# A nanobody interface with a Bacteroidota N-acetyltransferase

## The starting complex

The starting design was a 117-residue nanobody set against an N-acetyltransferase from Bacteroidota, with its complementarity-determining regions (CDRs) facing a helical surface and the adjoining strands and loops. All structures and outcomes described here were computed, and none was measured in the laboratory. Residues are numbered sequentially along each chain, not by an antibody scheme.

Target sequence: MASINYRSEVLSSDPDTIERLIRSSGFFYENEIPVARSLAEETLQQGEKSGYKFIFAEQDGKTVGYAAYGFVDGTDATYDLYWIAVDDSLRGKGIGKGILLKLIQSLKEENARHLIAETSSLKKYDPTRNFYLKTGFVQQAVLPDFYRLGDDKIFFVLKLNSLTPANS

Starting nanobody: EVQLVESGGGLVQTGGSLRLSCTASGSPFALYEFGWYRQVPGTQYELVAGIDLLGSTTYEDSVKGRFTISRDNAKNTLYLQMNSLKPEDTGMYYCAGEKLGRSSLSWGQGTQVTVSS

In CDR1, Pro28 lay against target Glu42, and Leu31 against target Ser38, Leu39, Glu42 and Tyr52. In CDR2, Leu53 met target Val35, while Leu54 met target Asn31 and Glu32. CDR3 supplied a salt bridge from Lys99 to target Glu42, and hydrogen bonds from residues 100 to 103 to target Ser50, Tyr52 and Asp73. Each round made one replacement in the working design, the best nanobody up to that point, and was judged against it.

## CDR3 and CDR1 beside the helical surface

The first round put phenylalanine in place of Leu100, which touched target Tyr82 and hydrogen-bonded through its backbone to target Tyr52. The variant was predicted to bind better and became the working design. Phe100 kept those contacts and also reached target Val35, Leu39 and Trp83, suggesting that the ring filled a hydrophobic pocket more completely. Elsewhere, binder Ser27 gained a hydrogen bond to target Glu42, and binder Ala30 met target Pro34.

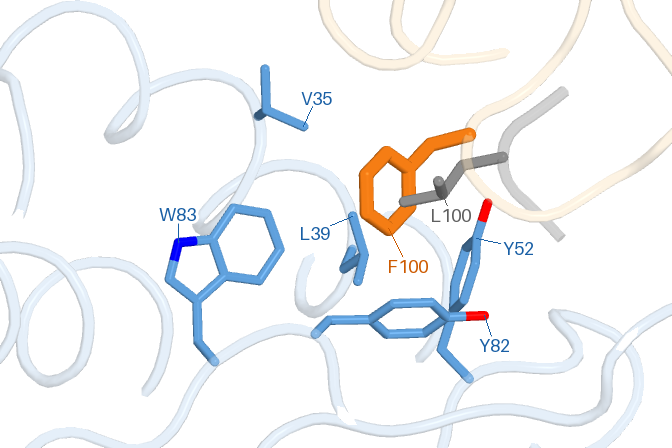
Phenylalanine (orange) in place of Leu100 (gray), with target Val35, Leu39, Tyr52, Tyr82 and Trp83 in blue. Only one of the repeated predictions is pictured each time, with dashes for its possible hydrogen bonds; some don't hold up in repeat predictions, and the text doesn't count them.

Glutamate was next tried in place of Ser27, the new hydrogen-bond partner of target Glu42. The calculation disfavored it. The bond gave way to two negative charges close together, which probably repelled each other.

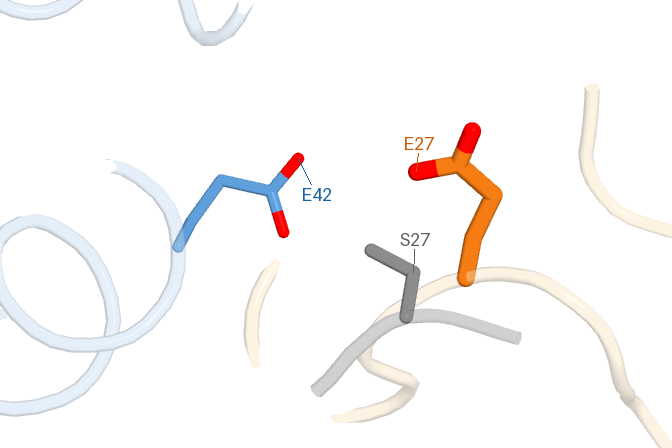
Glutamate in place of Ser27, with target Glu42.

The third round put isoleucine in place of Phe100, the occupant of the hydrophobic pocket. Predicted binding was far worse. The complex could not be modelled reliably, so no contacts could be assigned; a side chain branched close to the backbone may fit this pocket poorly.

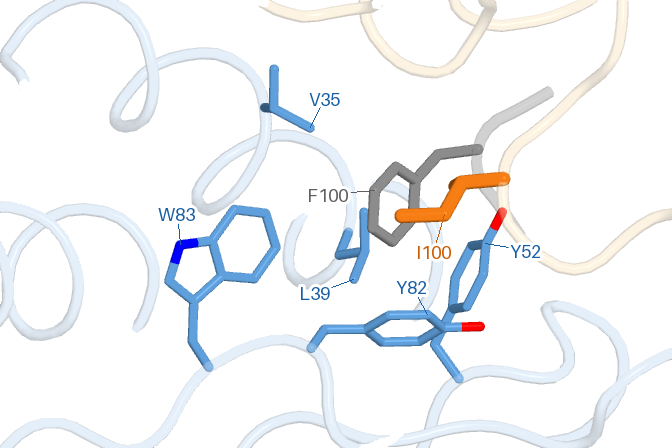
Isoleucine in place of Phe100, with target Val35, Leu39, Tyr52, Tyr82 and Trp83.

Lysine was then placed at the position of Glu98, which had no persistent contact with the target. This replacement was expected to enhance affinity and was carried forward. Lys98 made no lasting contact either, although binder Pro28 gained target Glu41, binder Lys99 bonded to the backbone of target Ser50, and binder Leu54 lost target Glu32. The reversed charge may have suited this acidic site at longer range, but direct contacts did not explain the result.

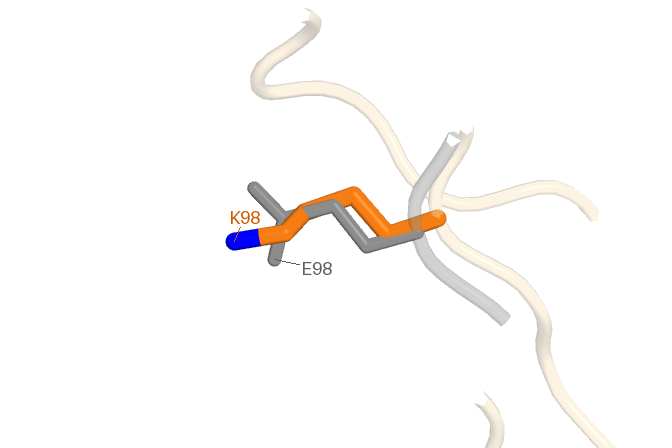
Lysine in place of Glu98, with no target residue near enough to be drawn.

The fifth round restored leucine in place of Phe100, whose ring spanned target Val35, Leu39, Tyr82 and Trp83. The calculation disfavored the reversion. Leucine retained target Leu39, Tyr82 and the backbone bond to Tyr52, but fell short of Val35 and Trp83, again pointing to the value of a filled pocket.

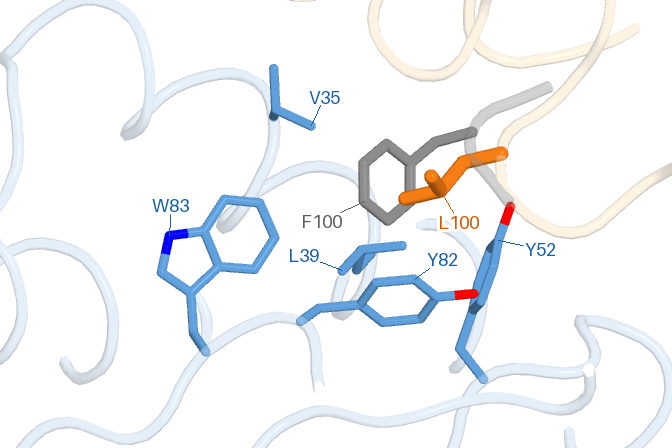
Leucine in place of Phe100, with target Val35, Leu39, Tyr52, Tyr82 and Trp83.

## CDR3 near target Phe71 and Asp73

Arg102 hydrogen-bonded to the backbone of target Phe71 and formed a salt bridge with target Asp73. With histidine in its place, the nanobody was predicted to bind far worse. His102 offered only a hydrogen bond to Asp73, and binder Ser103 lost a bond to that residue. The shorter, largely neutral side chain presumably lacked arginine's reach and charge.

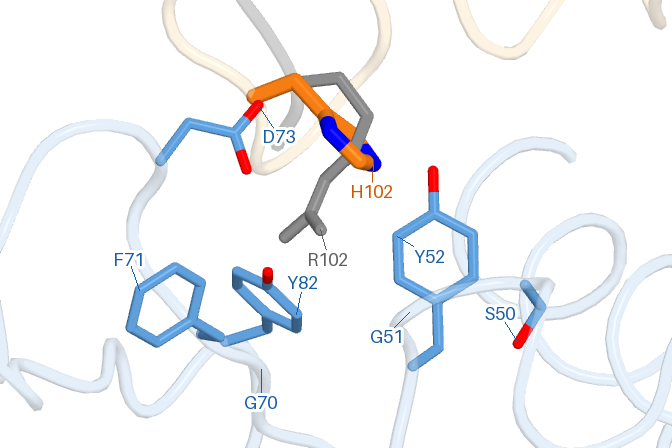
Histidine in place of Arg102, with target residues including Phe71, Asp73 and Tyr82.

Threonine in place of Arg102 altered the same link to target Phe71 and Asp73. It was expected to reduce affinity sharply. Thr102 only grazed Asp73, consistent with a need for a long, positively charged hydrogen-bond donor.

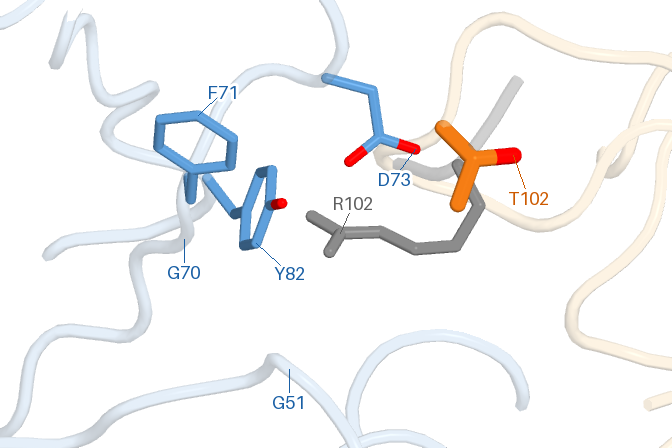
Threonine in place of Arg102, with target Gly51, Gly70, Phe71, Asp73 and Tyr82.

## CDR1 along the helical surface

The eighth round put tryptophan in place of Ala30, which rested against target Pro34. The calculation strongly disfavored it. Trp30 met target Ser38 instead, while binder Ser27 lost its bond to target Glu42 and binder Pro28 left target Ser38 and Glu41. The bulky indole probably displaced the loop.

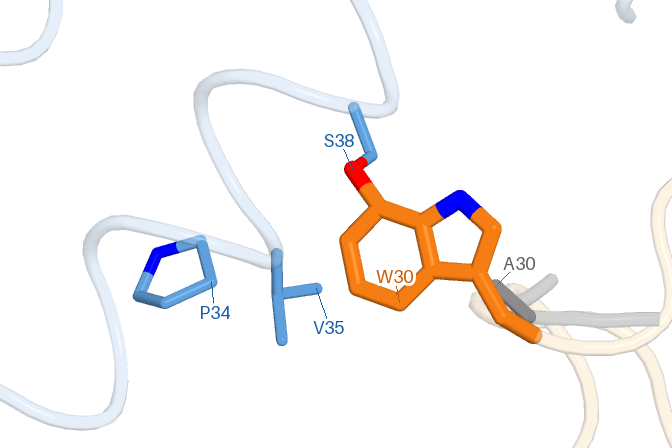
Tryptophan in place of Ala30, with the earlier binder overlaid on the new pose and target Pro34, Val35 and Ser38 shown.

Tyrosine was tried in place of Ser27, still hydrogen-bonded to target Glu42. Much weaker binding was predicted. Tyr27 found no stable partner, and binder Pro28 and Ala30 lost contacts too. Its hydroxyl apparently sat too far from the backbone to stand in for that of serine.

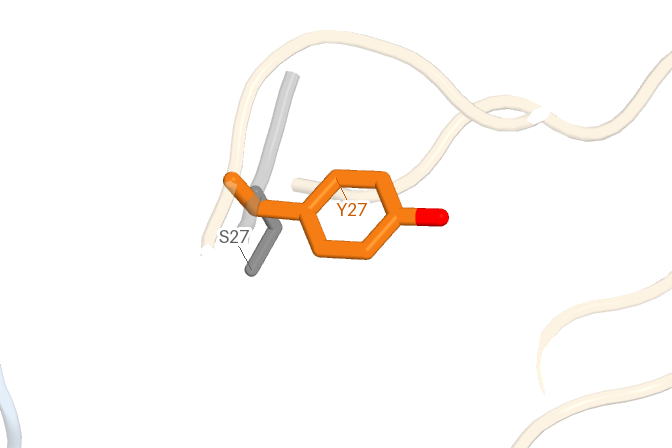
Tyrosine in place of Ser27, with the earlier binder overlaid on the new pose and no target residue within drawing range.

## The CDR2 edge and the central pocket

The tenth round put tyrosine in place of Leu54, which by then touched only target Asn31. The calculation favored this variant, and it became the working design. Tyr54 lay across target Asn31, Glu32 and Val35. Its broad ring and polar tip plausibly suited a patch that mixed polar and nonpolar groups.

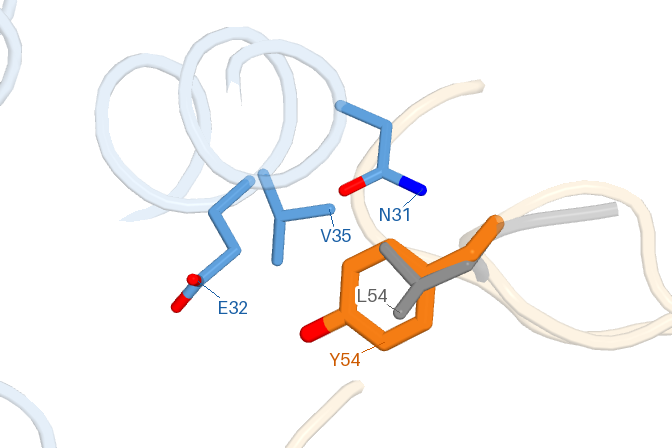
Tyrosine in place of Leu54, with target Asn31, Glu32 and Val35.

Arginine followed in place of Phe100, which sat among target Val35, Leu39, Tyr82 and Trp83. A large loss of affinity was expected. Arg100 kept only target Tyr82 and the backbone bond to target Tyr52. Positive charge, though apparently useful nearby, seemed a poor substitute for a nonpolar ring in this pocket.

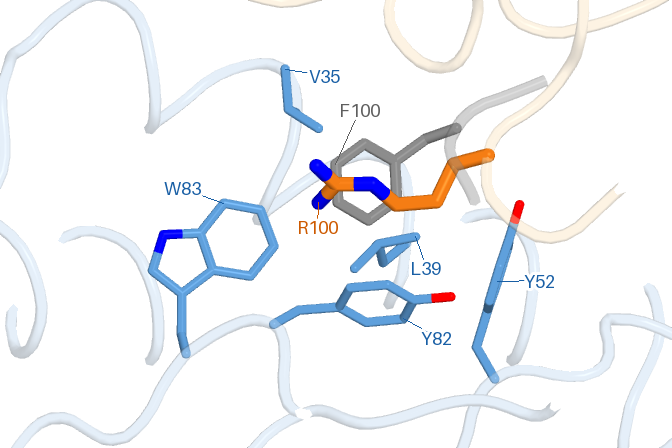
Arginine in place of Phe100, with target Val35, Leu39, Tyr52, Tyr82 and Trp83.

## CDR1 and the surroundings of target Glu42

Glycine in place of Ser27 removed the side chain of the residue bonded to target Glu42. The variant was predicted to bind far worse. Gly27 made no lasting contact, and binder Pro28 and Ala30 lost target Glu41 and Pro34, respectively. Glutamate, tyrosine and glycine had all forfeited the serine's hydrogen bond, suggesting that it helped to seat CDR1.

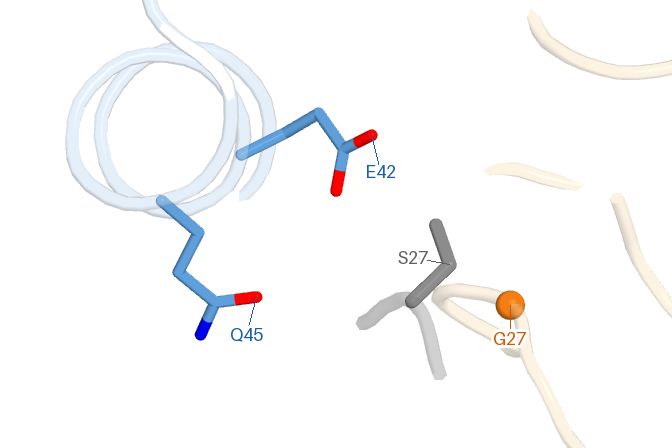
Glycine in place of Ser27, with target Glu42 and Gln45.

The thirteenth round put alanine in place of Glu33, a residue without consistent target contacts. Predicted binding was essentially unchanged, and the replacement was not kept. Ala33 also stayed clear of the target. Removing a negative charge was evidently not enough in itself, at least here.

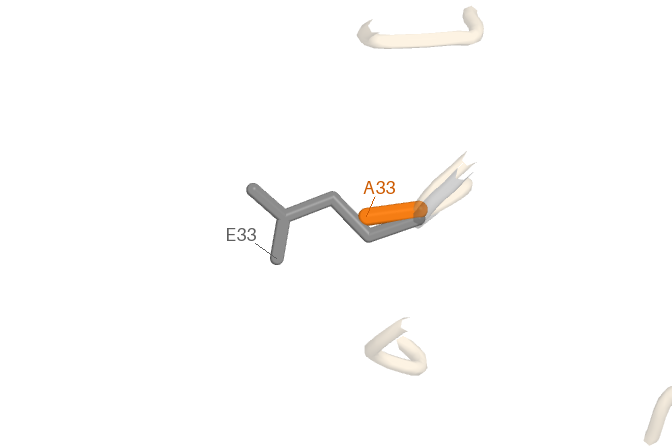
Alanine in place of Glu33, with no target residue close enough to appear.

Isoleucine was tried in place of Leu31, which nestled against target Ser38, Leu39, Glu42 and Tyr52. The calculation showed no clear preference, so leucine remained. Ile31 touched the same residues, implying that this site accepted either shape of aliphatic side chain.

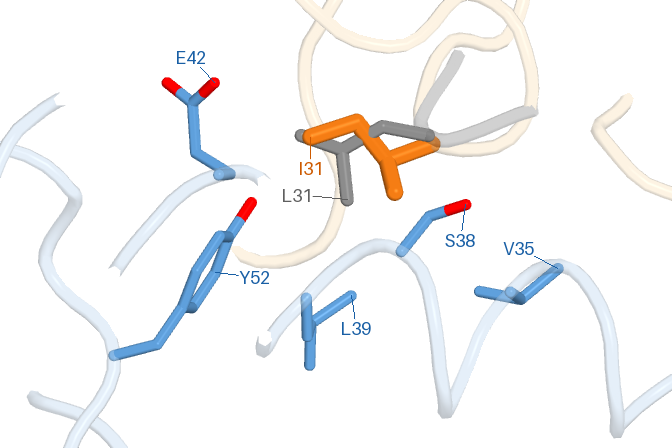
Isoleucine in place of Leu31, with target Val35, Ser38, Leu39, Glu42 and Tyr52.

Alanine was then put in place of Pro28, whose ring lay against target Ser38, Glu41 and Glu42. This was expected to reduce affinity. Ala28 formed a backbone hydrogen bond to Glu42 but gave up the ring's packing. The new bond probably could not offset the loss of proline's surface and rigidity.

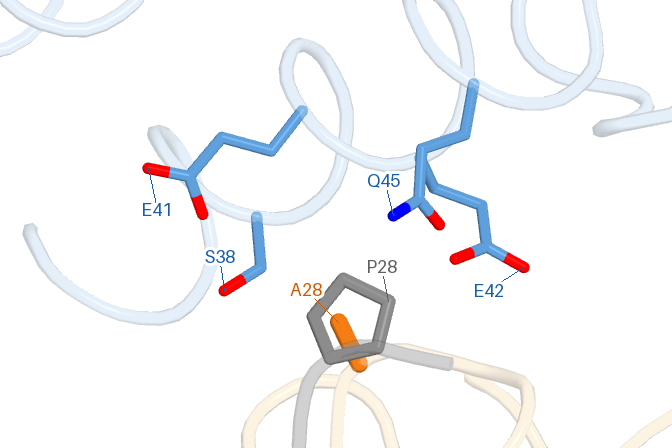
Alanine in place of Pro28, with target Ser38, Glu41, Glu42 and Gln45.

## The resulting interface

The best design carried phenylalanine in place of Leu100, lysine in place of Glu98 and tyrosine in place of Leu54. It was predicted to bind far better than the starting nanobody, and its interface was modelled with confidence.

Final nanobody: EVQLVESGGGLVQTGGSLRLSCTASGSPFALYEFGWYRQVPGTQYELVAGIDLYGSTTYEDSVKGRFTISRDNAKNTLYLQMNSLKPEDTGMYYCAGKKFGRSSLSWGQGTQVTVSS

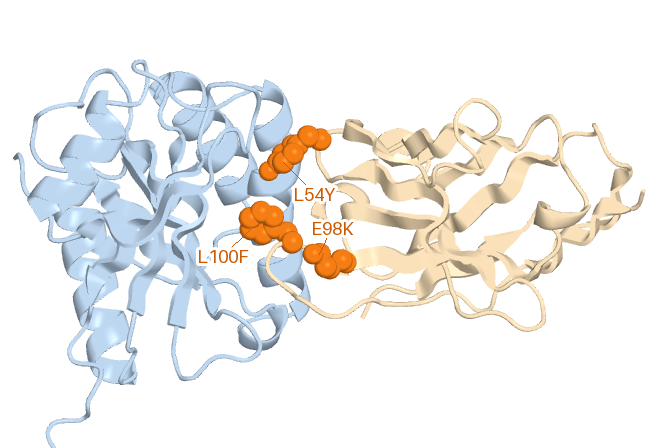
The final complex, with the target in pale blue, the binder in pale orange and the side chains that differ from the start as orange spheres.

The predictions favored a binder with phenylalanine at position 100, filling the pocket of target Val35, Leu39, Tyr82 and Trp83, and tyrosine at 54, covering target Asn31, Glu32 and Val35. They preferred arginine at 102, which in the final model bonded to the backbone of target Gly51 and Phe71, and lysine over glutamate at 98. Binder Lys99 and Ser103 engaged target Glu42 and Asp73, respectively, but were never varied. In CDR1, the calculations favored serine at 27 for its bond to target Glu42, proline at 28, small alanine at 30, and either leucine or isoleucine at 31. They argued against aliphatic or charged residues at 100, shorter neutral ones at 102, bulk at 30, and any replacement that broke the hydrogen bond from position 27.